# Mutating a nanobody against an Okeania DUF2949 protein

The target is a DUF2949 domain-containing protein from Okeania.

Target sequence: MEGDRKTTLFLNFLQEELAISAAAISVARKHSEASCGPLPMILWKFGMISLQQLQQIFDWHESYDSNTLCYDRPI

Starting nanobody, numbered sequentially rather than by an antibody scheme: DVQLVESGGGLVQPGGSLRLSCAASGRTSSLYVMGWFRQAPGKEREFIGAIFLLYGFPYYALSEKGRFTISRDNSKNTLYLQMNSLRPEDTAVYYCAAARHVSYEANEFDYWGQGTLVTVSS

A model of the two together, with the target as the first chain:
């Protein structure tokens, strides 16, 4: 349940704060599942996000983990 | 507060291979990336590549031709640079660097090692 909530919040962040299209996220998630690679790395590798957006993703994870006392593993 | 120590440099023949190591100590939990730069005599410091520590995912300079591989150990405290098919133009001082931000640029890396010399000569 915690993993599902974190994933929902993360996908909302990607769409709402970083303006990444739902179509791009869907393609990247499909490749992430197939390769077992992390979604942000797939997005970045395919040129769907910039290095600055990747920085914002890393900042999001740090902030989220601080608020949850760092019990979650990274996605 | 972060210390980086390179090792593994030395003299190697053209076509040879060498693996550099970088041991990180101190407050390493704040780091986002660790990477490798090099500086040949009379030239500017050149980015080789880095690794996103969160995912263990390497990325390389656009000019990199695939002869070099960046990896780390499972502890995430030691960074490696595997260099294959070495050429005389690879002769340089190789630096380990770390940052609290993702970057390709030397001026955005916060921590630096002392460097290790690699000489490629027959």

None of these binders has been made or tested, so all structures and binding effects are predictions.

## 1. L54D

Q: Binder L54, in the CDR2 loop, rests against target F58 and H61. Is binding better after L54D, or not?

A: It is not: predicted binding is far worse, so the starting design remains the parent sequence. The mutant has no reliable bound position. A likely reason is that aspartate carries a charge, costly to shield from water, into a spot suited to a nonpolar side chain.

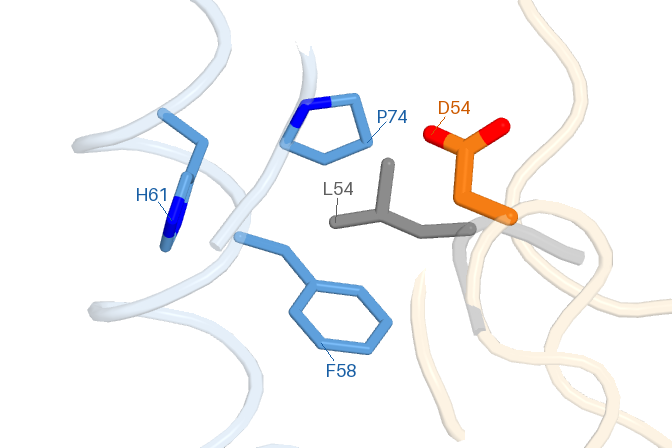
L54D laid onto the parent's pose, with the old side chain gray, the new one orange, and target F58, H61 and P74 blue. Here and below, any dashes link polar atoms that lie close in one sampled model; the description keeps to bonds found in a majority of the models.

## 2. Y55A

Q: Binder Y55, in CDR2, touches target P38, P40, M41 and F58 and hydrogen-bonds to the backbone of target I75. With Y55A, does the binder become less sticky?

A: Yes, it is predicted to be much less sticky, and no convincing complex emerges. Alanine has neither ring nor hydroxyl, so it probably gives up both the packing and the hydrogen bond.

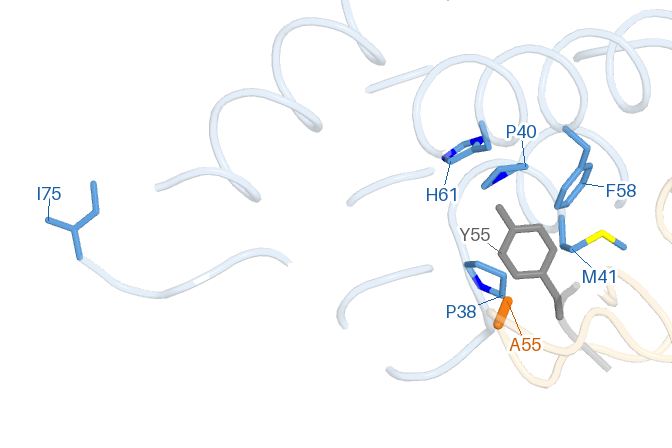
Y55A with target P38, P40, M41, F58 and I75.

## 3. Y55F

Q: Y55F preserves the ring that meets those target residues and removes the hydroxyl. Is this mutant expected to keep, gain or lose binding?

A: It is likely to lose binding, and its placement on the target is uncertain. The drop is smaller than with alanine, suggesting that the ring and the hydrogen bond to target I75 both contribute.

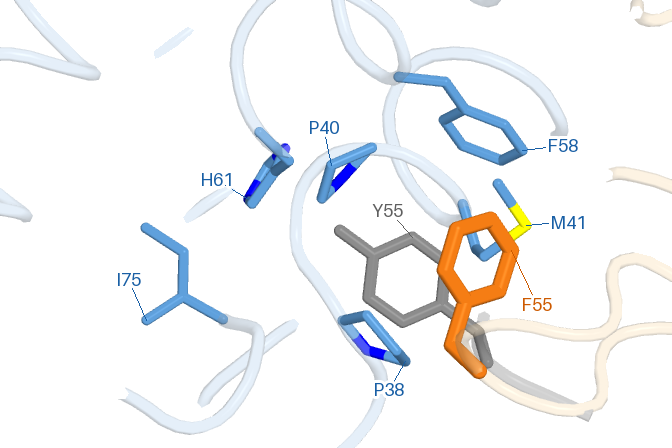
Y55F laid onto the parent's pose, near target P38, P40, M41, F58 and I75.

## 4. F52W

Q: Binder F52, in CDR2, sits among the target's helical residues M41, W44, L54 and F58. Would F52W help or hurt the interaction?

A: It is predicted to hurt, leaving no dependable picture of the contacts. Tryptophan is still aromatic, but its double ring may be too large for the space.

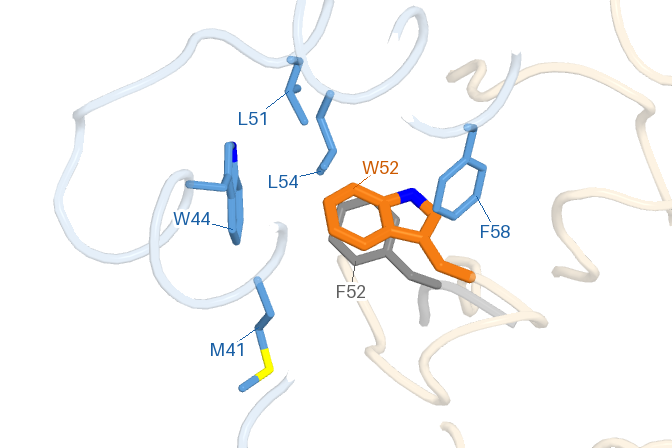
F52W among target M41, W44, L51, L54 and F58.

## 5. Y32H

Q: Binder Y32, in CDR1, lies against target Q55 and F58 and hydrogen-bonds to target D59 and E62. Is binding better after Y32H, or not?

A: It is not better; predicted binding is about the same, and the parent sequence stays. Histidine touches target F58 and E62 and keeps the hydrogen bond to E62, while binder H101 now touches and hydrogen-bonds to target Q55. These contacts may offset the lost bond to target D59.

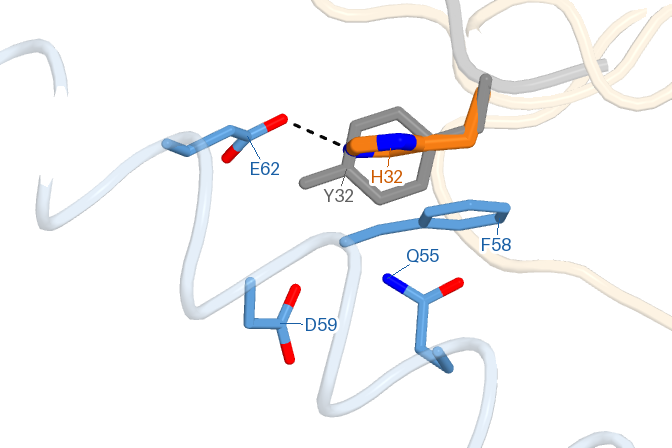
Y32H beside target Q55, F58, D59 and E62.

## 6. F57W

Q: Binder F57, in CDR2, leans on target M41. With F57W, does the binder become less sticky?

A: No, it is predicted to become stickier, and F57W joins the parent sequence. Tryptophan keeps the contact with target M41 and also reaches P38. Aromatic rings often pack well against proline, which may contribute here, though this need not mean that larger is always better.

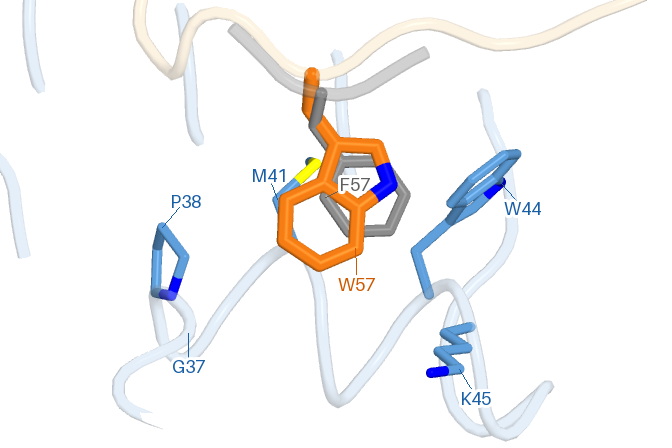
F57W near target P38, M41 and W44.

## 7. F52V

Q: In the new parent sequence, binder F52 touches target L51 as well as M41, W44, L54 and F58. Is F52V expected to keep, gain or lose binding?

A: It is likely to lose a great deal, and no trustworthy bound arrangement appears. Valine is hydrophobic but probably too short to span this patch. With tryptophan also faring worse, fit seems to matter alongside hydrophobicity.

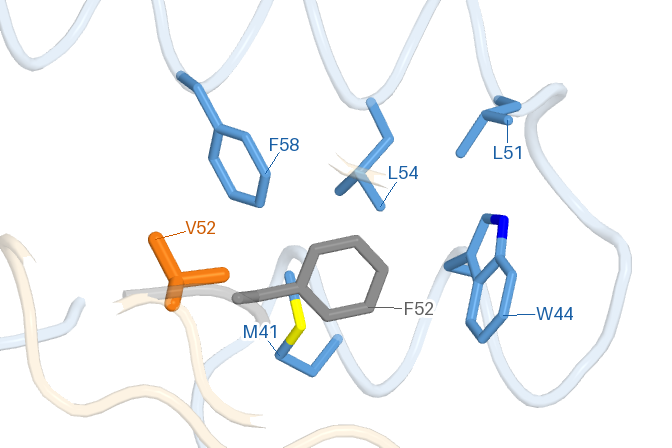
F52V among target M41, W44, L51, L54 and F58.

## 8. V102Q

Q: Binder V102, in CDR3, nestles against target L51, Q55 and F58, and its backbone hydrogen-bonds to that Q55. Would V102Q help or hurt?

A: It is predicted to hurt badly, and the mutant cannot be placed with confidence. Glutamine is longer and polar, so it may suit the nonpolar neighbors poorly and push the backbone out of hydrogen-bonding range.

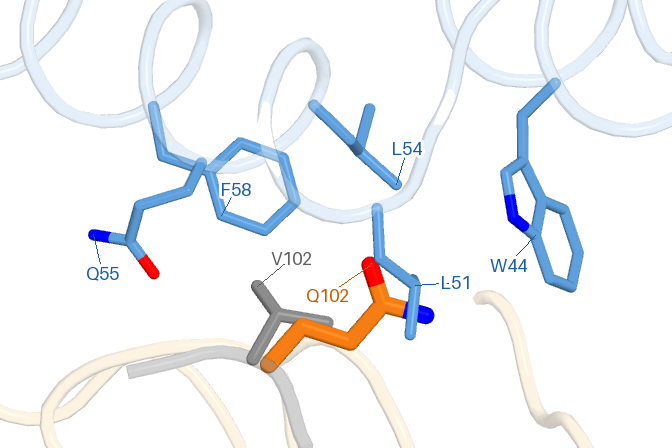
V102Q laid onto the parent's pose, near target L51, Q55 and F58.

## 9. W57V

Q: Binder W57 covers target P38 and M41. Is binding better after W57V, or not?

A: It is not better, but roughly unchanged in the prediction, so the parent sequence keeps W57. Valine touches only target M41, which suggests that the contact with P38 is dispensable.

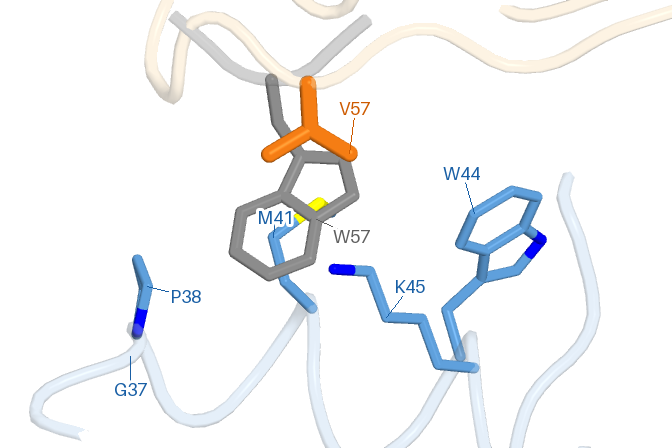
W57V near target P38, M41 and W44.

## 10. Y55F with W57 present

Q: Binder Y55 now touches target P74 along with P38, P40, M41 and F58, and still hydrogen-bonds to the target's I75 backbone. With Y55F, does this parent sequence become less sticky?

A: Yes, far less sticky by prediction, with no well-defined complex. The mutation loses in both backgrounds, strengthening the inference that the hydroxyl matters.

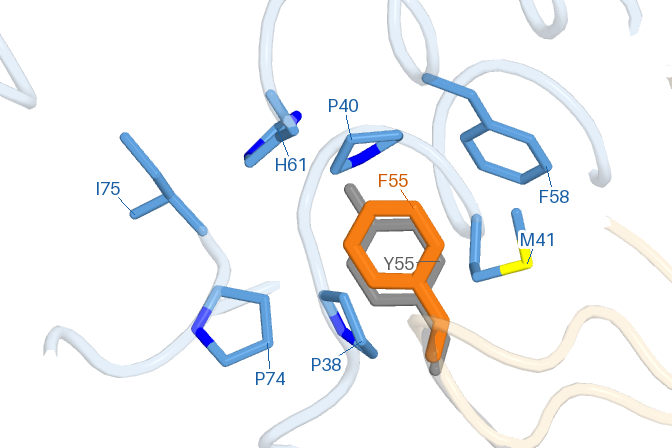
Y55F laid onto the parent's pose, near target P38, M41, P74 and I75.

## 11. Y55R

Q: Binder Y55 links the target's P38, P40, M41 and F58 with its tail at P74 and I75. Is Y55R expected to keep, gain or lose binding?

A: It is likely to lose heavily, and its contacts cannot be read reliably. Arginine can donate hydrogen bonds, but a flexible, charged chain is probably a poor substitute for a ring among nonpolar residues.

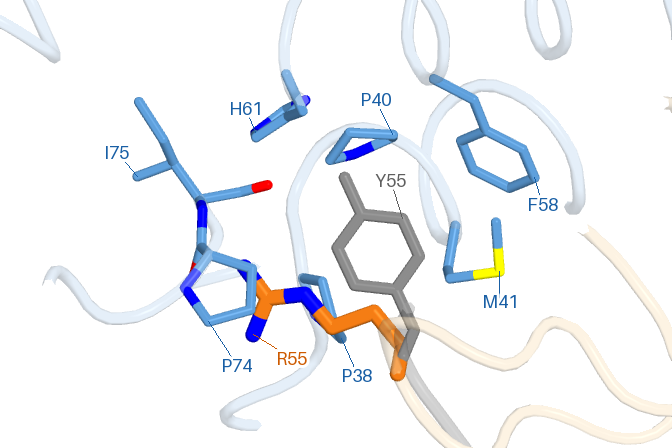
Y55R laid onto the parent's pose, near target P38, M41, P74 and I75.

## 12. W57L

Q: Binder W57 lies over target P38 and M41. Would W57L help or hurt the interaction?

A: It is predicted to hurt greatly, with no clear bound position. The contacts do not explain this, since valine is also branched and hydrophobic yet is tolerated here.

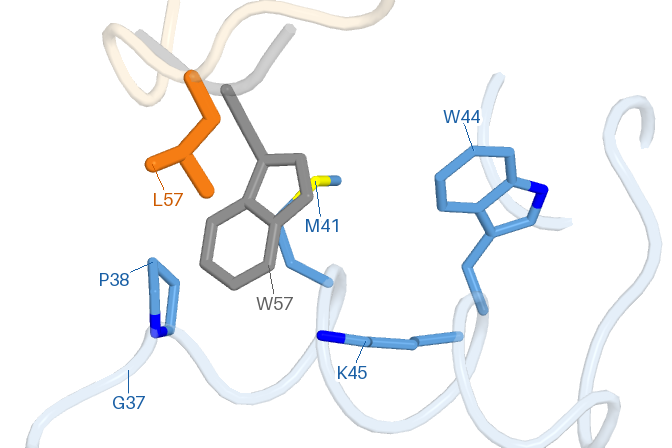
W57L near target P38, M41 and W44.

## 13. F52R

Q: Binder F52 is surrounded by target M41, W44, L51, L54 and F58. Is binding better after F52R, or not?

A: It is not; computed binding is far worse, and no credible complex results. These hydrophobic target side chains offer no acidic partner, so burying arginine's positive charge is probably costly.

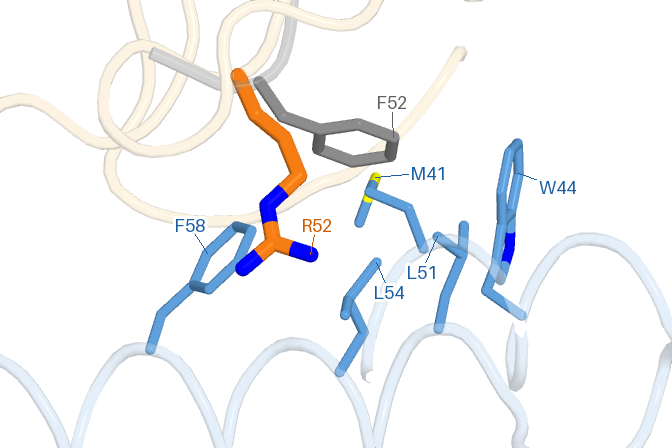
F52R laid onto the parent's pose, among target M41, W44, L51, L54 and F58.

## 14. F52P

Q: F52P replaces the binder's ring on that same hydrophobic patch with proline. Does the binder become less sticky?

A: Yes, it is expected to be much less sticky, and where it would sit is unclear. Proline lacks phenylalanine's reach and restricts the backbone, so it may both leave a gap and distort CDR2.

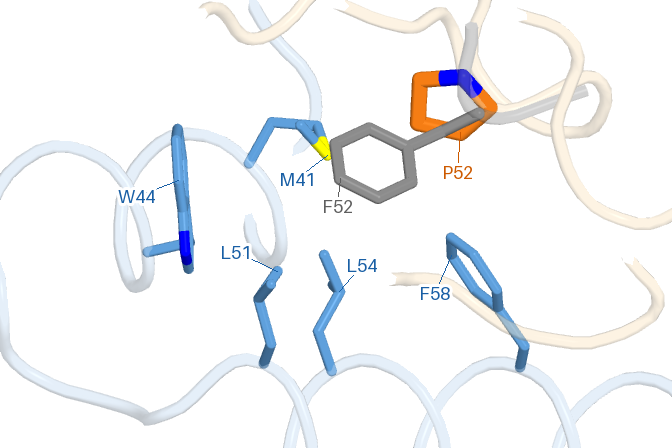
F52P among target M41, W44, L51, L54 and F58.

## 15. Y32F

Q: Binder Y32 meets target Q55 and F58 and hydrogen-bonds to target D59 and E62. Is Y32F expected to keep, gain or lose binding?

A: It is likely to lose much of its binding, and the modelled placement is unreliable. Phenylalanine's side chain cannot hydrogen-bond to either acid. Histidine keeps one such bond and holds level, so this position seems to need a hydrogen-bond donor.

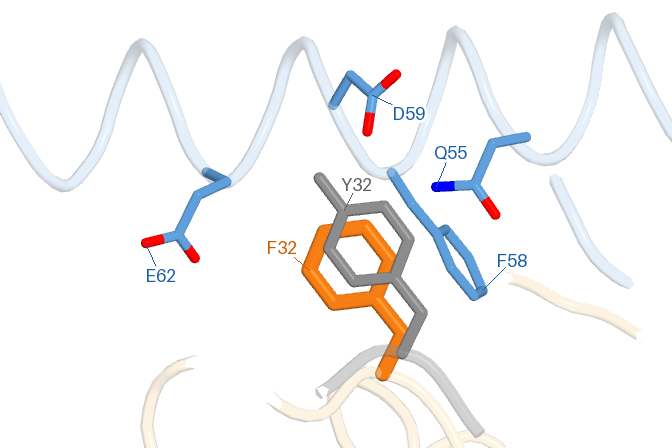
Y32F beside target Q55, F58, D59 and E62.

## 16. W57A

Q: W57A trims the binder side chain that spans target P38 and M41 to a methyl group. Would it help or hurt?

A: Neither, really: predicted binding is about the same, and W57 stays. Alanine still touches target M41, and binder Y59 gains a contact with target L51. A small adjustment of the interface may compensate for the missing rings.

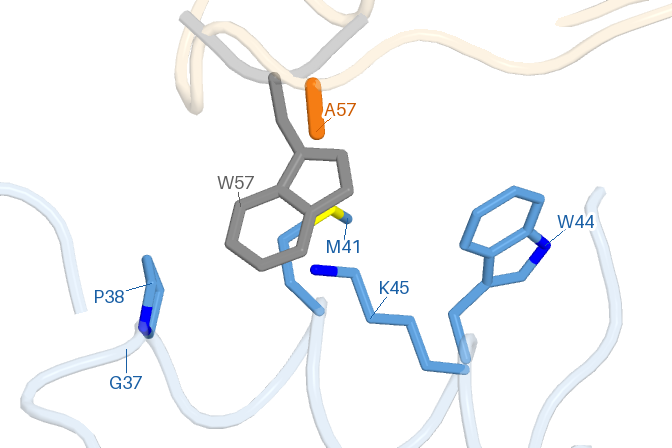
W57A near target P38, M41 and W44.

## 17. Y104L

Q: Binder Y104, in CDR3, rests on target L51. Is binding better after Y104L, or not?

A: Yes, it is predicted to be better, and Y104L joins F57W in the parent sequence. Leucine touches both target W44 and L51, while binder V102 gains a contact with target L54. The smaller, nonpolar side chain may let CDR3 settle more snugly against the hydrophobic patch.

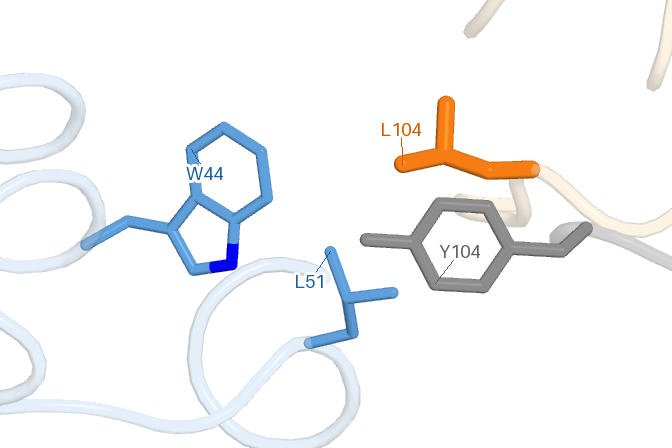
Y104L beside target W44 and L51.

## 18. A99S

Q: Binder A99, in CDR3, makes no consistent contact with the target. With A99S, does the binder become less sticky?

A: No, it is predicted to become stickier, and A99S is carried forward. Serine has no lasting contact with the target either, so contacts do not explain the gain. Its hydroxyl might steady the loop from within, but that is conjecture.

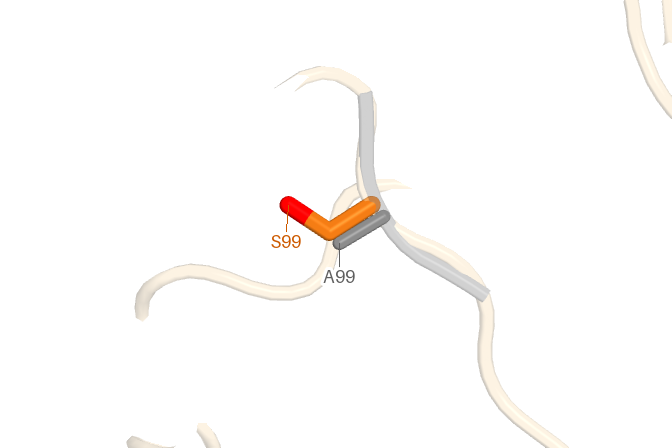
A99S, with no target residue close enough to be drawn.

## What this target wants from a binder

The best design overall is F57W+A99S+Y104L, predicted to bind far better than the start and modelled with a confident interface.

Its sequence is: DVQLVESGGGLVQPGGSLRLSCAASGRTSSLYVMGWFRQAPGKEREFIGAIFLLYGWPYYALSEKGRFTISRDNSKNTLYLQMNSLRPEDTAVYYCAASRHVSLEANEFDYWGQGTLVTVSS

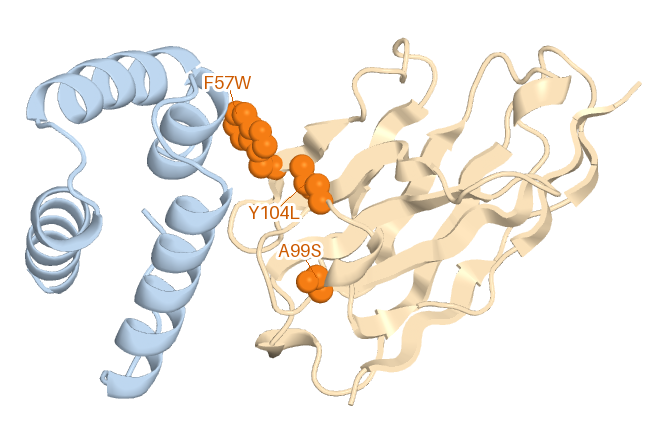
The whole final complex, with the target pale blue, the binder pale orange and the side chains of F57W+A99S+Y104L as orange spheres.

The predictions favor well-fitted nonpolar side chains over the target's patch of M41, W44, L51, L54 and F58. Binder position 52 is central, and phenylalanine outperforms every replacement tried there. Around it, the favored binder residues are leucine at 54, valine at 102 and leucine at 104. Binder Y59 also lies against target W44, though no mutant tests its importance.

Binder positions 55 and 32 appear to need rings that can hydrogen-bond. Tyrosine at 55 combines broad packing with a bond to the target's I75 backbone. At 32, either tyrosine or histidine engages the target's acidic edge at E62.

Binder position 57 follows no simple size rule: tryptophan is predicted to beat phenylalanine, valine and alanine roughly match tryptophan, and leucine does far worse. Serine is favored over alanine at binder position 99, without steady target contact.

The predictions argue against aspartate at binder position 54, glutamine at 102, arginine at 52 or 55, shrinking or enlarging F52, and removing the hydrogen-bonding group at 32 or 55.